# Side-chain preferences at the interface of a nanobody with a DUF7344 protein

The surface covered by the nanobody studied here combines short strands, the loops around them and one end of a helix. It belongs to a DUF7344 domain-containing protein from *Natronococcus*. All structures and outcomes described are computed predictions, and none has been checked by experiment.

Target sequence: MSRRDVTESSPRTVWRLLADPHRRYLLERLHPGEPVTLSSLAAEIAARDRGEPVEAVDPPRRRRVEIALAHNHLPRLADWGVVAYDPSTNQVVLTADRETRRLLEASLRWIC

Starting nanobody: QVQLQESGGGLVQAGGSLRLSCAASGRKPILATWAWFRQTPGKEREFVAAILIFPGRTLYADSVKGRLTISRGNAKNTVSLQMNVLKPDDTAVYYCAAGLSNSVNDFDYWGQGTQVTVSS

Folding the sequences together gives this model.
Amino acid sequence: MSRRDVTESSPRTVWRLLADPHRRYLLERLHPGEPVTLSSLAAEIAARDRGEPVEAVDPPRRRRVEIALAHNHLPRLADWGVVAYDPSTNQVVLTADRETRRLLEASLRWIC
Amino acid sequence: QVQLQESGGGLVQAGGSLRLSCAASGRKPILATWAWFRQTPGKEREFVAAILIFPGRTLYADSVKGRLTISRGNAKNTVSLQMNVLKPDDTAVYYCAAGLSNSVNDFDYWGQGTQVTVSS
Repeated sequence: MSRRDVTESSPRTVWRLLADPHRRYLLERLHPGEPVTLSSLAAEIAARDRGEPVEAVDPPRRRRVEIALAHNHLPRLADWGVVAYDPSTNQVVLTADRETRRLLEASLRWIC
Repeated sequence: QVQLQESGGGLVQAGGSLRLSCAASGRKPILATWAWFRQTPGKEREFVAAILIFPGRTLYADSVKGRLTISRGNAKNTVSLQMNVLKPDDTAVYYCAAGLSNSVNDFDYWGQGTQVTVSS
């Protein structure tokens, strides 16, 4: 698996990483060293998508978001070295270094 | 809150081997990067080796390539440094460092150090 460096990438490449609202949520929600399970993230995203409590999310909707996270968003973020996903524990954690986090935070502030 | 403890240092003859270990204790966040540094009196701390757990990439200083190997330890939240063909120039205090992120330039936690002495 190749790893890219966000700090050495063009602004256009960073823009593409941040274009998806679910990827933006993941980057704001995750914290270094503090793992969150894939299913918990999926429930939060599904709930947010409809403006409802997490407890109201039905299992099929959560599962669809889980699949999108596991096969699309998390692989993209992992390729850039900003998250790590361990399928054996189903855990996700932010791994972006301080400089990368500053860059992503600055970019996120300008996206409406 | 996280404490790193090195072990395995000591006195060894030139050409010999030692295996250092570093273990994290206390509250244990996921540690994404681990490294070894070393320092001799009067000199700045020198990078030796690092391992980025995700995806498992290793990095070495040129002075130690082929002789020293960093790897995950057998227990969770441990790393080790296998030191082979040791030279008197390898004499130093060896420090373990660990970080929450994929950085080899910025570490969140440091150990107290373990002395390695290589006699000629």

Numbering is sequential along each chain, not by an antibody convention. Initially, the binder's CDR1 loop lies against target Gly33, Pro35 and Val93, and CDR2 meets target Ala84 near Arg3. CDR3 runs along target Pro32, Gly81, Thr95, Asp97 and Arg98. Every mutation is made in the binder, and each mutant is compared with the parent sequence, meaning the best design up to that point.

## 1. Ile30Ser and Ser101Arg

When Ile30Ser and Ser101Arg are modeled together, the complex is destabilized. In the parent sequence, Ile30 of CDR1 rests on target Pro35 and Val93, while Ser101 of CDR3 touches target Asp97. The mutant cannot be placed reliably. Lost hydrophobic surface or crowding by the arginine could each be responsible.

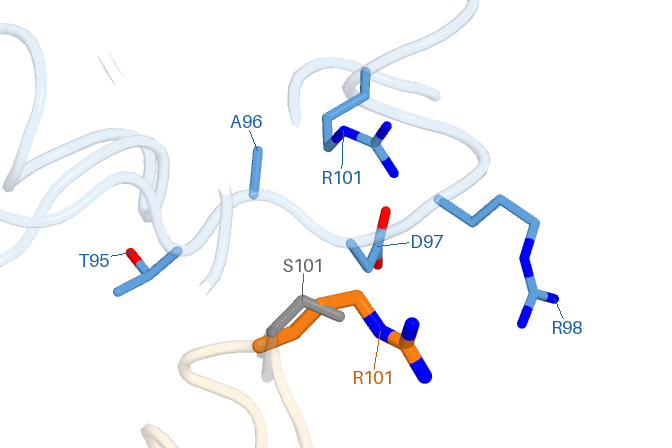
Ser101Arg near target Thr95, Asp97 and Arg98, with the old side chain in gray, the new in orange and target residues in blue. Here and below, any dashes link polar atoms that lie close in one sampled model; the description keeps to bonds found in a majority of the models.

## 2. Pro55Met

The predicted affinity conferred by Pro55Met exceeds that of the parent sequence. The CDR2 proline makes no lasting contact, whereas methionine reaches target Gly81, whose lack of a side chain plausibly leaves room for a flexible nonpolar partner. The nanobody also resettles, bringing its Ala32 against target Thr95 and drawing its Ser103 away from target Asp97. This mutant becomes the parent sequence.

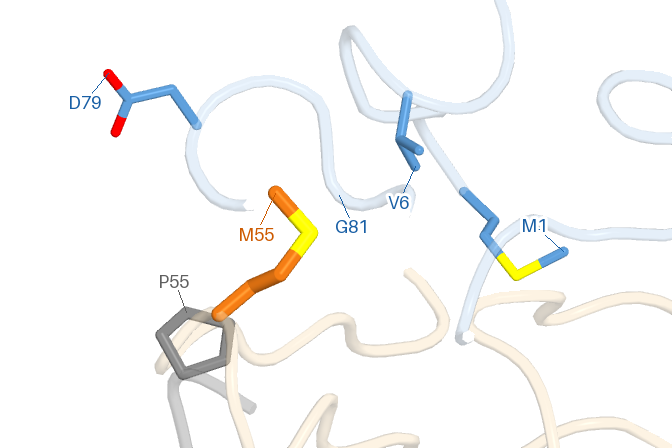
Pro55Met with target Met1, Asp79 and Gly81.

## 3. Ser101Thr and Asp106Glu

If Ser101Thr and Asp106Glu are made in CDR3, predicted binding rises sharply. Serine touches only target Asp97, but threonine also fits against target Pro32, Thr95 and Ala96. Glutamate preserves the salt bridge to target Arg98, and the binder shifts so that its Leu100 meets target Gly33. Threonine's added methyl group may fill a small hollow, although glutamate's longer reach could matter equally. Both mutations are carried forward.

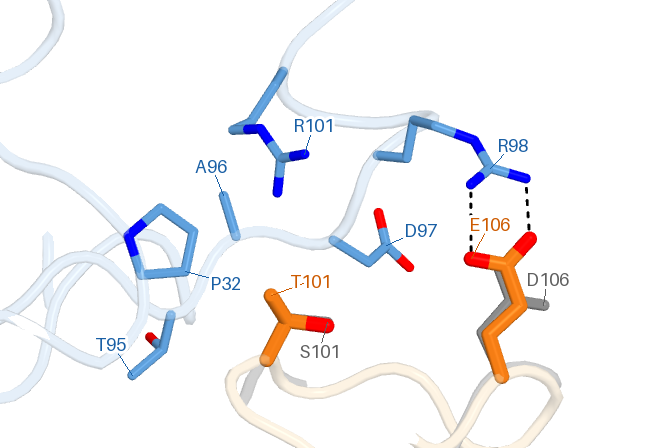
Ser101Thr and Asp106Glu with target Pro32, Thr95, Ala96, Asp97 and Arg98.

## 4. Met55His and Ser103Lys

Modeling Met55His with Ser103Lys strongly destabilizes the complex. Binder Met55 now lies against target Arg3 as well as Gly81, and binder Ser103 only grazes target Asp97. Although lysine might seem a natural partner for that aspartate, no dependable arrangement emerges. A rigid, polar histidine may substitute poorly for methionine, but the two effects cannot be separated.

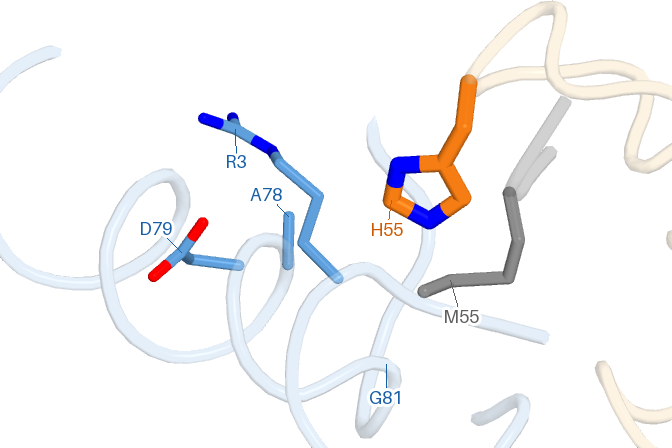
Met55His with target Arg3, Asp79 and Gly81.

## 5. Leu100Gln

The affinity conferred by Leu100Gln is predicted to trail that of the parent sequence. Glutamine occupies the same CDR3 site against target Pro32 and Gly33, while the backbone hydrogen bond between binder Ile30 and target Gly33 disappears. A polar amide is probably a poorer cover than leucine for the proline ring.

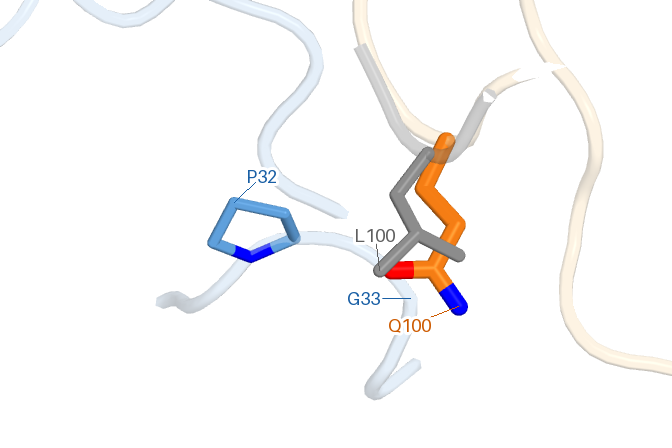
Leu100Gln with target Pro32 and Gly33.

## 6. Ile30Leu, Arg57Lys, Leu100Phe and Glu106Leu

With Ile30Leu, Arg57Lys, Leu100Phe and Glu106Leu combined, predicted binding falls steeply. The mutant has no trustworthy placement. Positions 30 and 100 remain hydrophobic, and position 57, close to target Arg3, remains positive. The most drastic chemical change is at 106, where leucine cannot pair with target Arg98, making it a reasonable but unproven suspect.

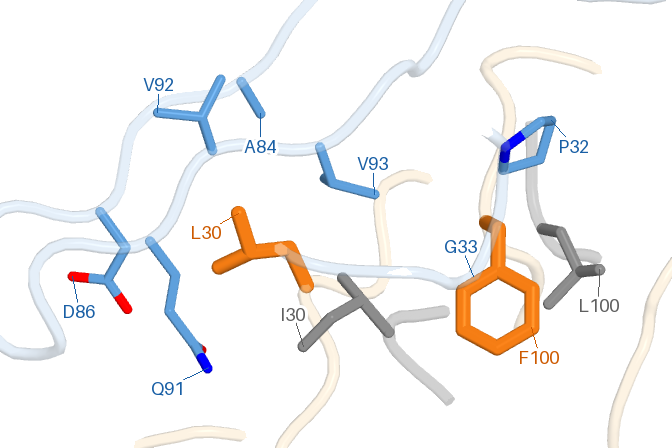
Ile30Leu and Leu100Phe with target Pro32, Gly33, Ala84 and Val93.

## 7. Pro29Leu, Ile30Met, Thr101Ile and Asn102Arg

When Pro29Leu, Ile30Met, Thr101Ile and Asn102Arg are modeled, the complex is greatly destabilized. In the parent sequence, binder Asn102 hydrogen-bonds to target Thr95 and the backbone of target Gly81. Arginine is unlikely to reproduce this compact geometry, and isoleucine may overfill the neighboring threonine's site. The mutant's position is too uncertain to assess these ideas or the CDR1 changes beside target Gly33.

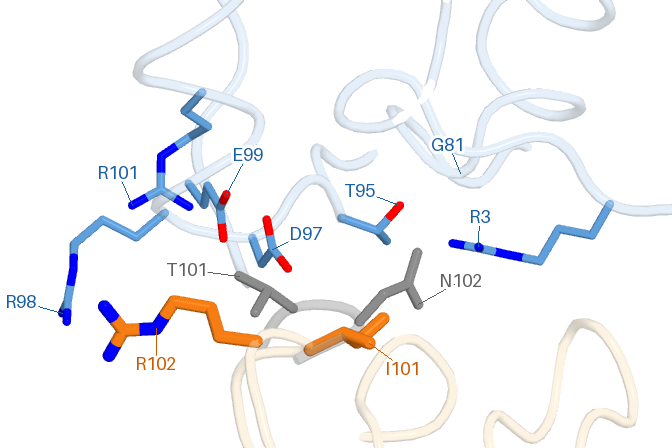
Thr101Ile and Asn102Arg, superimposed on the parent's pose, with target Gly81, Thr95, Asp97 and Arg98.

## 8. Leu100Tyr

The computed affinity conferred by Leu100Tyr roughly equals that of the parent sequence, which is retained. Tyrosine covers target Pro32 and Gly33 as leucine does, while target Gly33 loses its contact with binder Pro29 and its hydrogen bond to binder Ile30. Glutamine also costs that bond, so the difference between them more likely reflects the nonpolar face of tyrosine's ring.

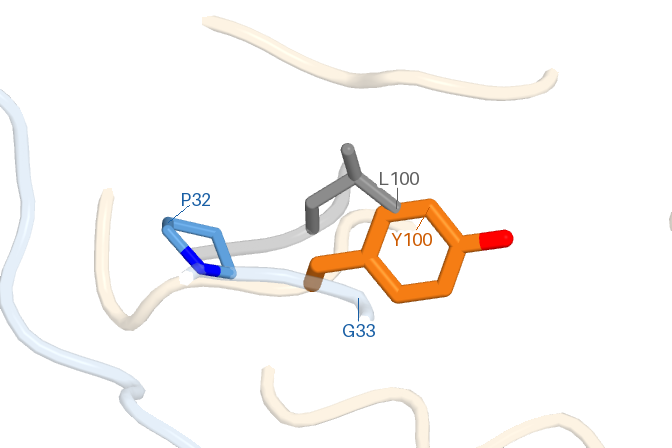
Leu100Tyr with target Pro32 and Gly33.

## 9. Ser103Thr

If Ser103Thr is introduced into CDR3, predicted binding goes down. Threonine presses more fully on target Asp97 than serine does, but binder Leu100 loses touch with target Gly33. The branched side chain may nudge the loop, gaining one contact at the expense of a more useful one.

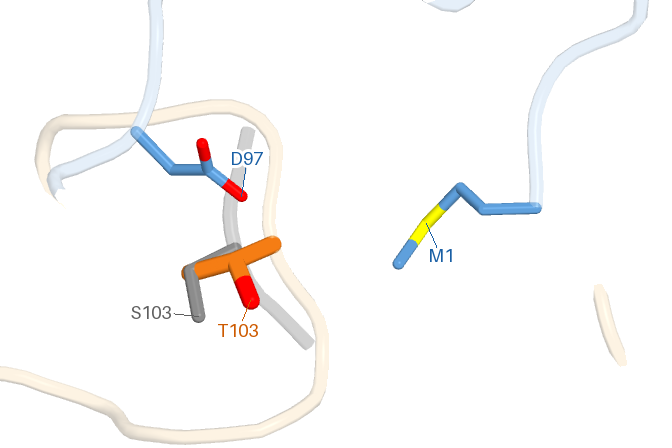
Ser103Thr with target Met1 and Asp97.

## 10. Thr101Lys and Ser103His

Modeled together, Thr101Lys and Ser103His severely destabilize the complex. Both enlarge small CDR3 residues near target Asp97, and no convincing binding mode remains. Lysine could complement that aspartate, but probably cannot fit where threonine nestles among target Pro32, Thr95 and Ala96. The histidine may add to the crowding.

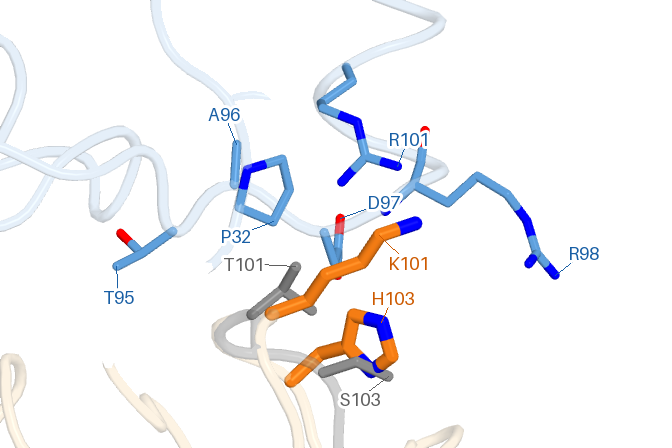
Thr101Lys and Ser103His, overlaid on the parent's pose, with target Pro32, Thr95, Asp97 and Arg98.

## 11. Ile30Gln

The predicted affinity conferred by Ile30Gln falls short of that of the parent sequence. Glutamine keeps the backbone hydrogen bond to target Gly33 and the contact with target Pro35, but no longer meets target Val93. This suggests that the strand surface prefers a hydrophobic side chain, and that the backbone bond cannot compensate.

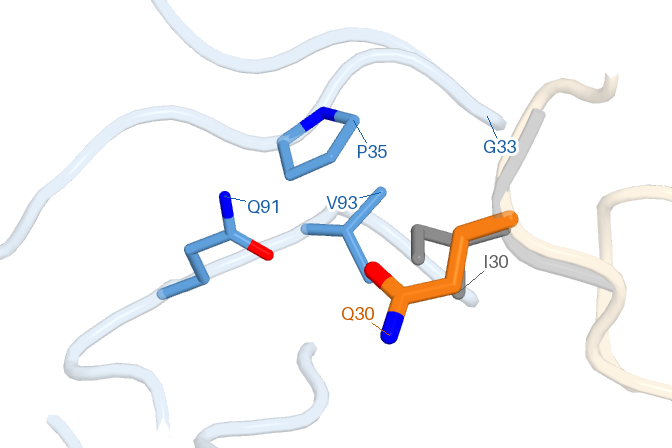
Ile30Gln with target Gly33, Pro35, Gln91 and Val93.

## 12. Pro29Val, Ile30Met, Ala32Pro and Phe54Tyr

If Pro29Val, Ile30Met, Ala32Pro and Phe54Tyr are made together, predicted binding goes up. Binder Met30 gives up the backbone bond to target Gly33 but extends beyond target Pro35 and Val93 to Ala84 and Gln91. Binder Arg27 now hydrogen-bonds to the backbone of that glycine, which binder Val29 only brushes. The new proline at binder position 32 keeps alanine's contact with target Thr95. Binder Tyr54 stays on target Ala84 but leaves Thr95, and binder Leu100 leaves target Pro32.

Broader coverage of the strands by methionine is a plausible explanation, although no mutation is isolated and Ile30Met also appears in the much poorer mutant 7. The whole set enters the parent sequence.

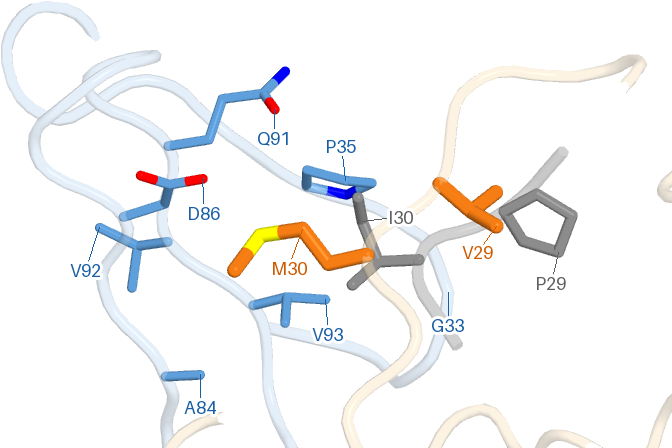
Ile30Met and Pro29Val with target Gly33, Pro35, Ala84, Gln91 and Val93.

## 13. Met55Arg, Gly56Ser, Asn102Gly and Glu106Arg

When Met55Arg, Gly56Ser, Asn102Gly and Glu106Arg are modeled, the complex is markedly destabilized. No reliable structure results, but several liabilities can be inferred. Arginines at binder positions 55 and 106 would face like charges in target Arg3 and Arg98, and glycine removes the hydrogen-bonding amide at 102. Binder Gly56 has no persistent contact to lose.

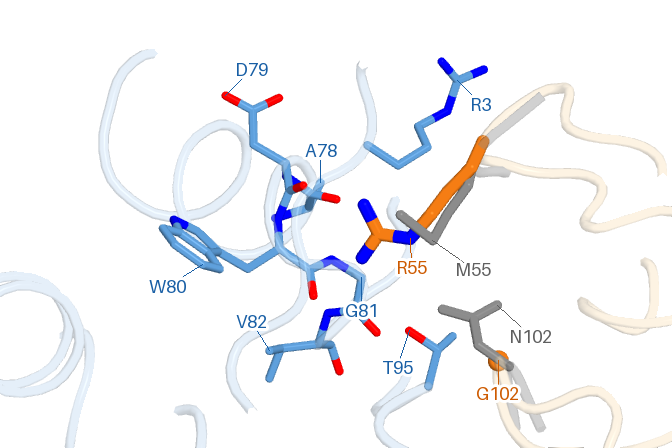
Met55Arg and Asn102Gly, superimposed on the parent's pose, with target Arg3, Gly81 and Thr95.

## 14. Met55Trp, Gly56Asp, Thr101Gln and Ser103Tyr

The affinity conferred by Met55Trp, Gly56Asp, Thr101Gln and Ser103Tyr is predicted to lie far below that of the parent sequence. Every mutation adds bulk, in CDR2 near target Arg3 and Gly81 or in CDR3 near target Asp97. Crowding may explain why the mutant finds no well-defined position, though its source cannot be located.

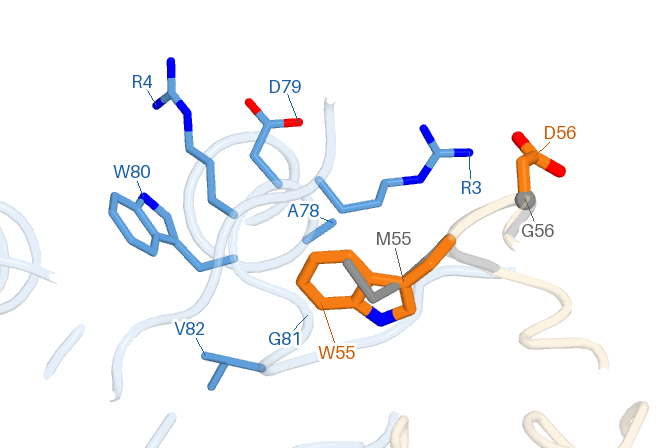
Met55Trp and Gly56Asp, overlaid on the parent's pose, with target Arg3, Arg4, Asp79 and Gly81.

## 15. Tyr54Gly and Asn102Leu

With Tyr54Gly and Asn102Leu in place, predicted binding drops sharply. Glycine removes the ring that covers target Ala84. Leucine resembles asparagine in size but cannot make its side-chain hydrogen bonds around target Gly81 and Thr95. Either loss might account for the absence of a credible bound structure.

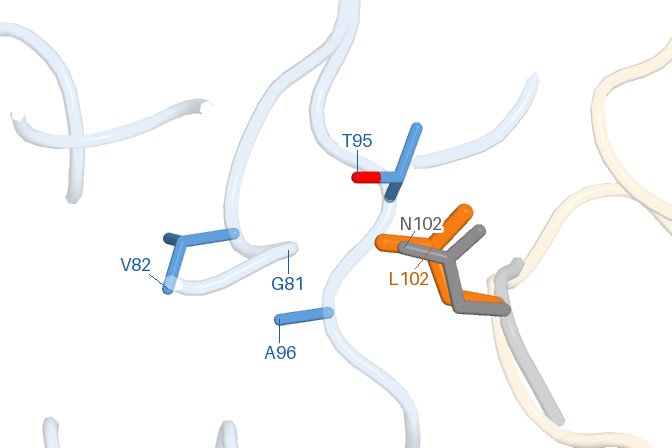
Asn102Leu, superimposed on the parent's pose, with target Gly81, Val82, Thr95 and Ala96.

## 16. Lys28Arg, Pro32Val, Tyr54Trp and Leu100Phe

Modeling Lys28Arg, Pro32Val, Tyr54Trp and Leu100Phe in the binder destabilizes the complex. Position 28 still makes no sustained contact, and valine keeps the contact with target Thr95. Tryptophan additionally reaches target Asp86, and phenylalanine regains target Pro32. However, binder Arg27 loses its hydrogen bond to target Gly33, and binder Met30 withdraws from target Gln91. These CDR1 losses may outweigh what the larger rings add.

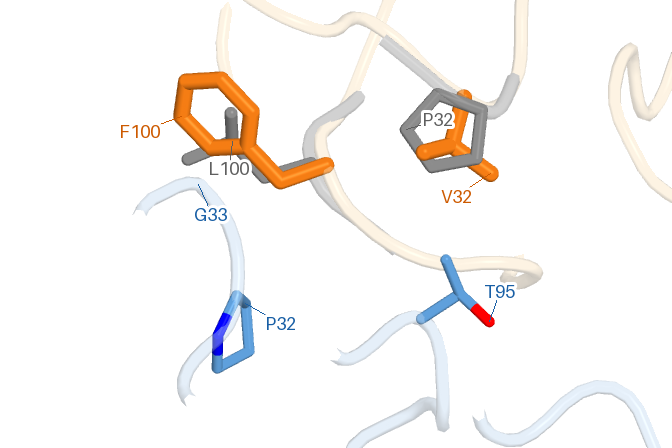
Binder mutations Leu100Phe and Pro32Val with target Pro32, Gly33 and Thr95.

## 17. Thr101Val and Glu106Leu

The predicted affinity conferred by Thr101Val and Glu106Leu trails that of the parent sequence by a wide margin. Valine mimics threonine's shape but lacks its hydroxyl beside target Thr95 and Asp97, while leucine cannot form the salt bridge to target Arg98. The mutant cannot be positioned with confidence. Retaining bulk without polarity appears insufficient at one or both sites.

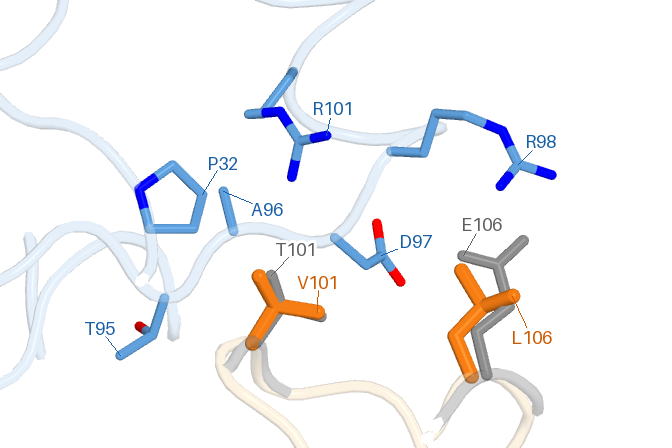
Thr101Val and Glu106Leu, overlaid on the parent's pose, with target Thr95, Asp97 and Arg98.

## The resulting design and the target's preferences

The best design overall is mutant 12, which carries Pro29Val, Ile30Met, Ala32Pro, Phe54Tyr, Pro55Met, Ser101Thr and Asp106Glu. Its interface is modeled with confidence, and it is predicted to bind far better than the starting nanobody.

Final sequence: QVQLQESGGGLVQAGGSLRLSCAASGRKVMLPTWAWFRQTPGKEREFVAAILIYMGRTLYADSVKGRLTISRGNAKNTVSLQMNVLKPDDTAVYYCAAGLTNSVNEFDYWGQGTQVTVSS

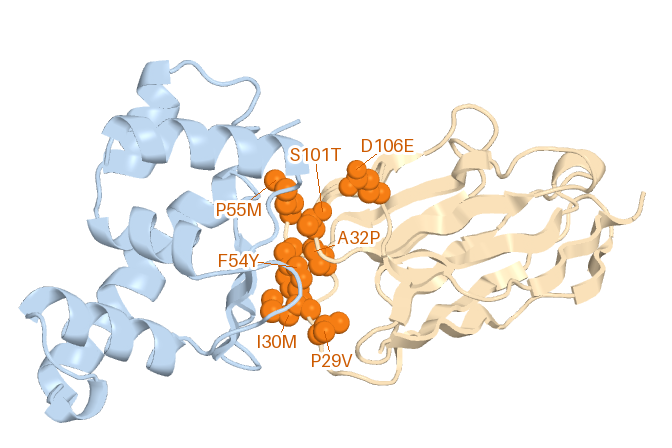
The final complex, with the target in pale blue, the binder in pale orange and side chains that differ from the start as orange spheres.

The predictions favor a binder with a compact, polar CDR3: threonine at 101 against target Pro32 and Thr95 to Asp97, asparagine at 102 bonded to target Gly81 and Thr95, and an acidic residue at 106 paired with target Arg98. The evidence at these positions comes from combined mutations, so their individual weights remain uncertain.

Around this core, the models favor largely nonpolar coverage. Binder position 30 suits a hydrophobic residue that reaches target Val93, position 54 an aromatic ring over target Ala84, and position 55 a methionine by target Arg3 and Gly81. Position 100 accepts leucine or tyrosine near target Gly33. In the final design, binder Arg27 bonds to that glycine's backbone and binder Pro32 rests on target Thr95.

The predictions argue against glutamine at 30 or 100 and against enlarging Ser103, even to threonine. Less directly, they discourage residues larger than threonine at 101, replacement of Asn102, loss of the negative charge at 106, and positive charges facing the target's arginines.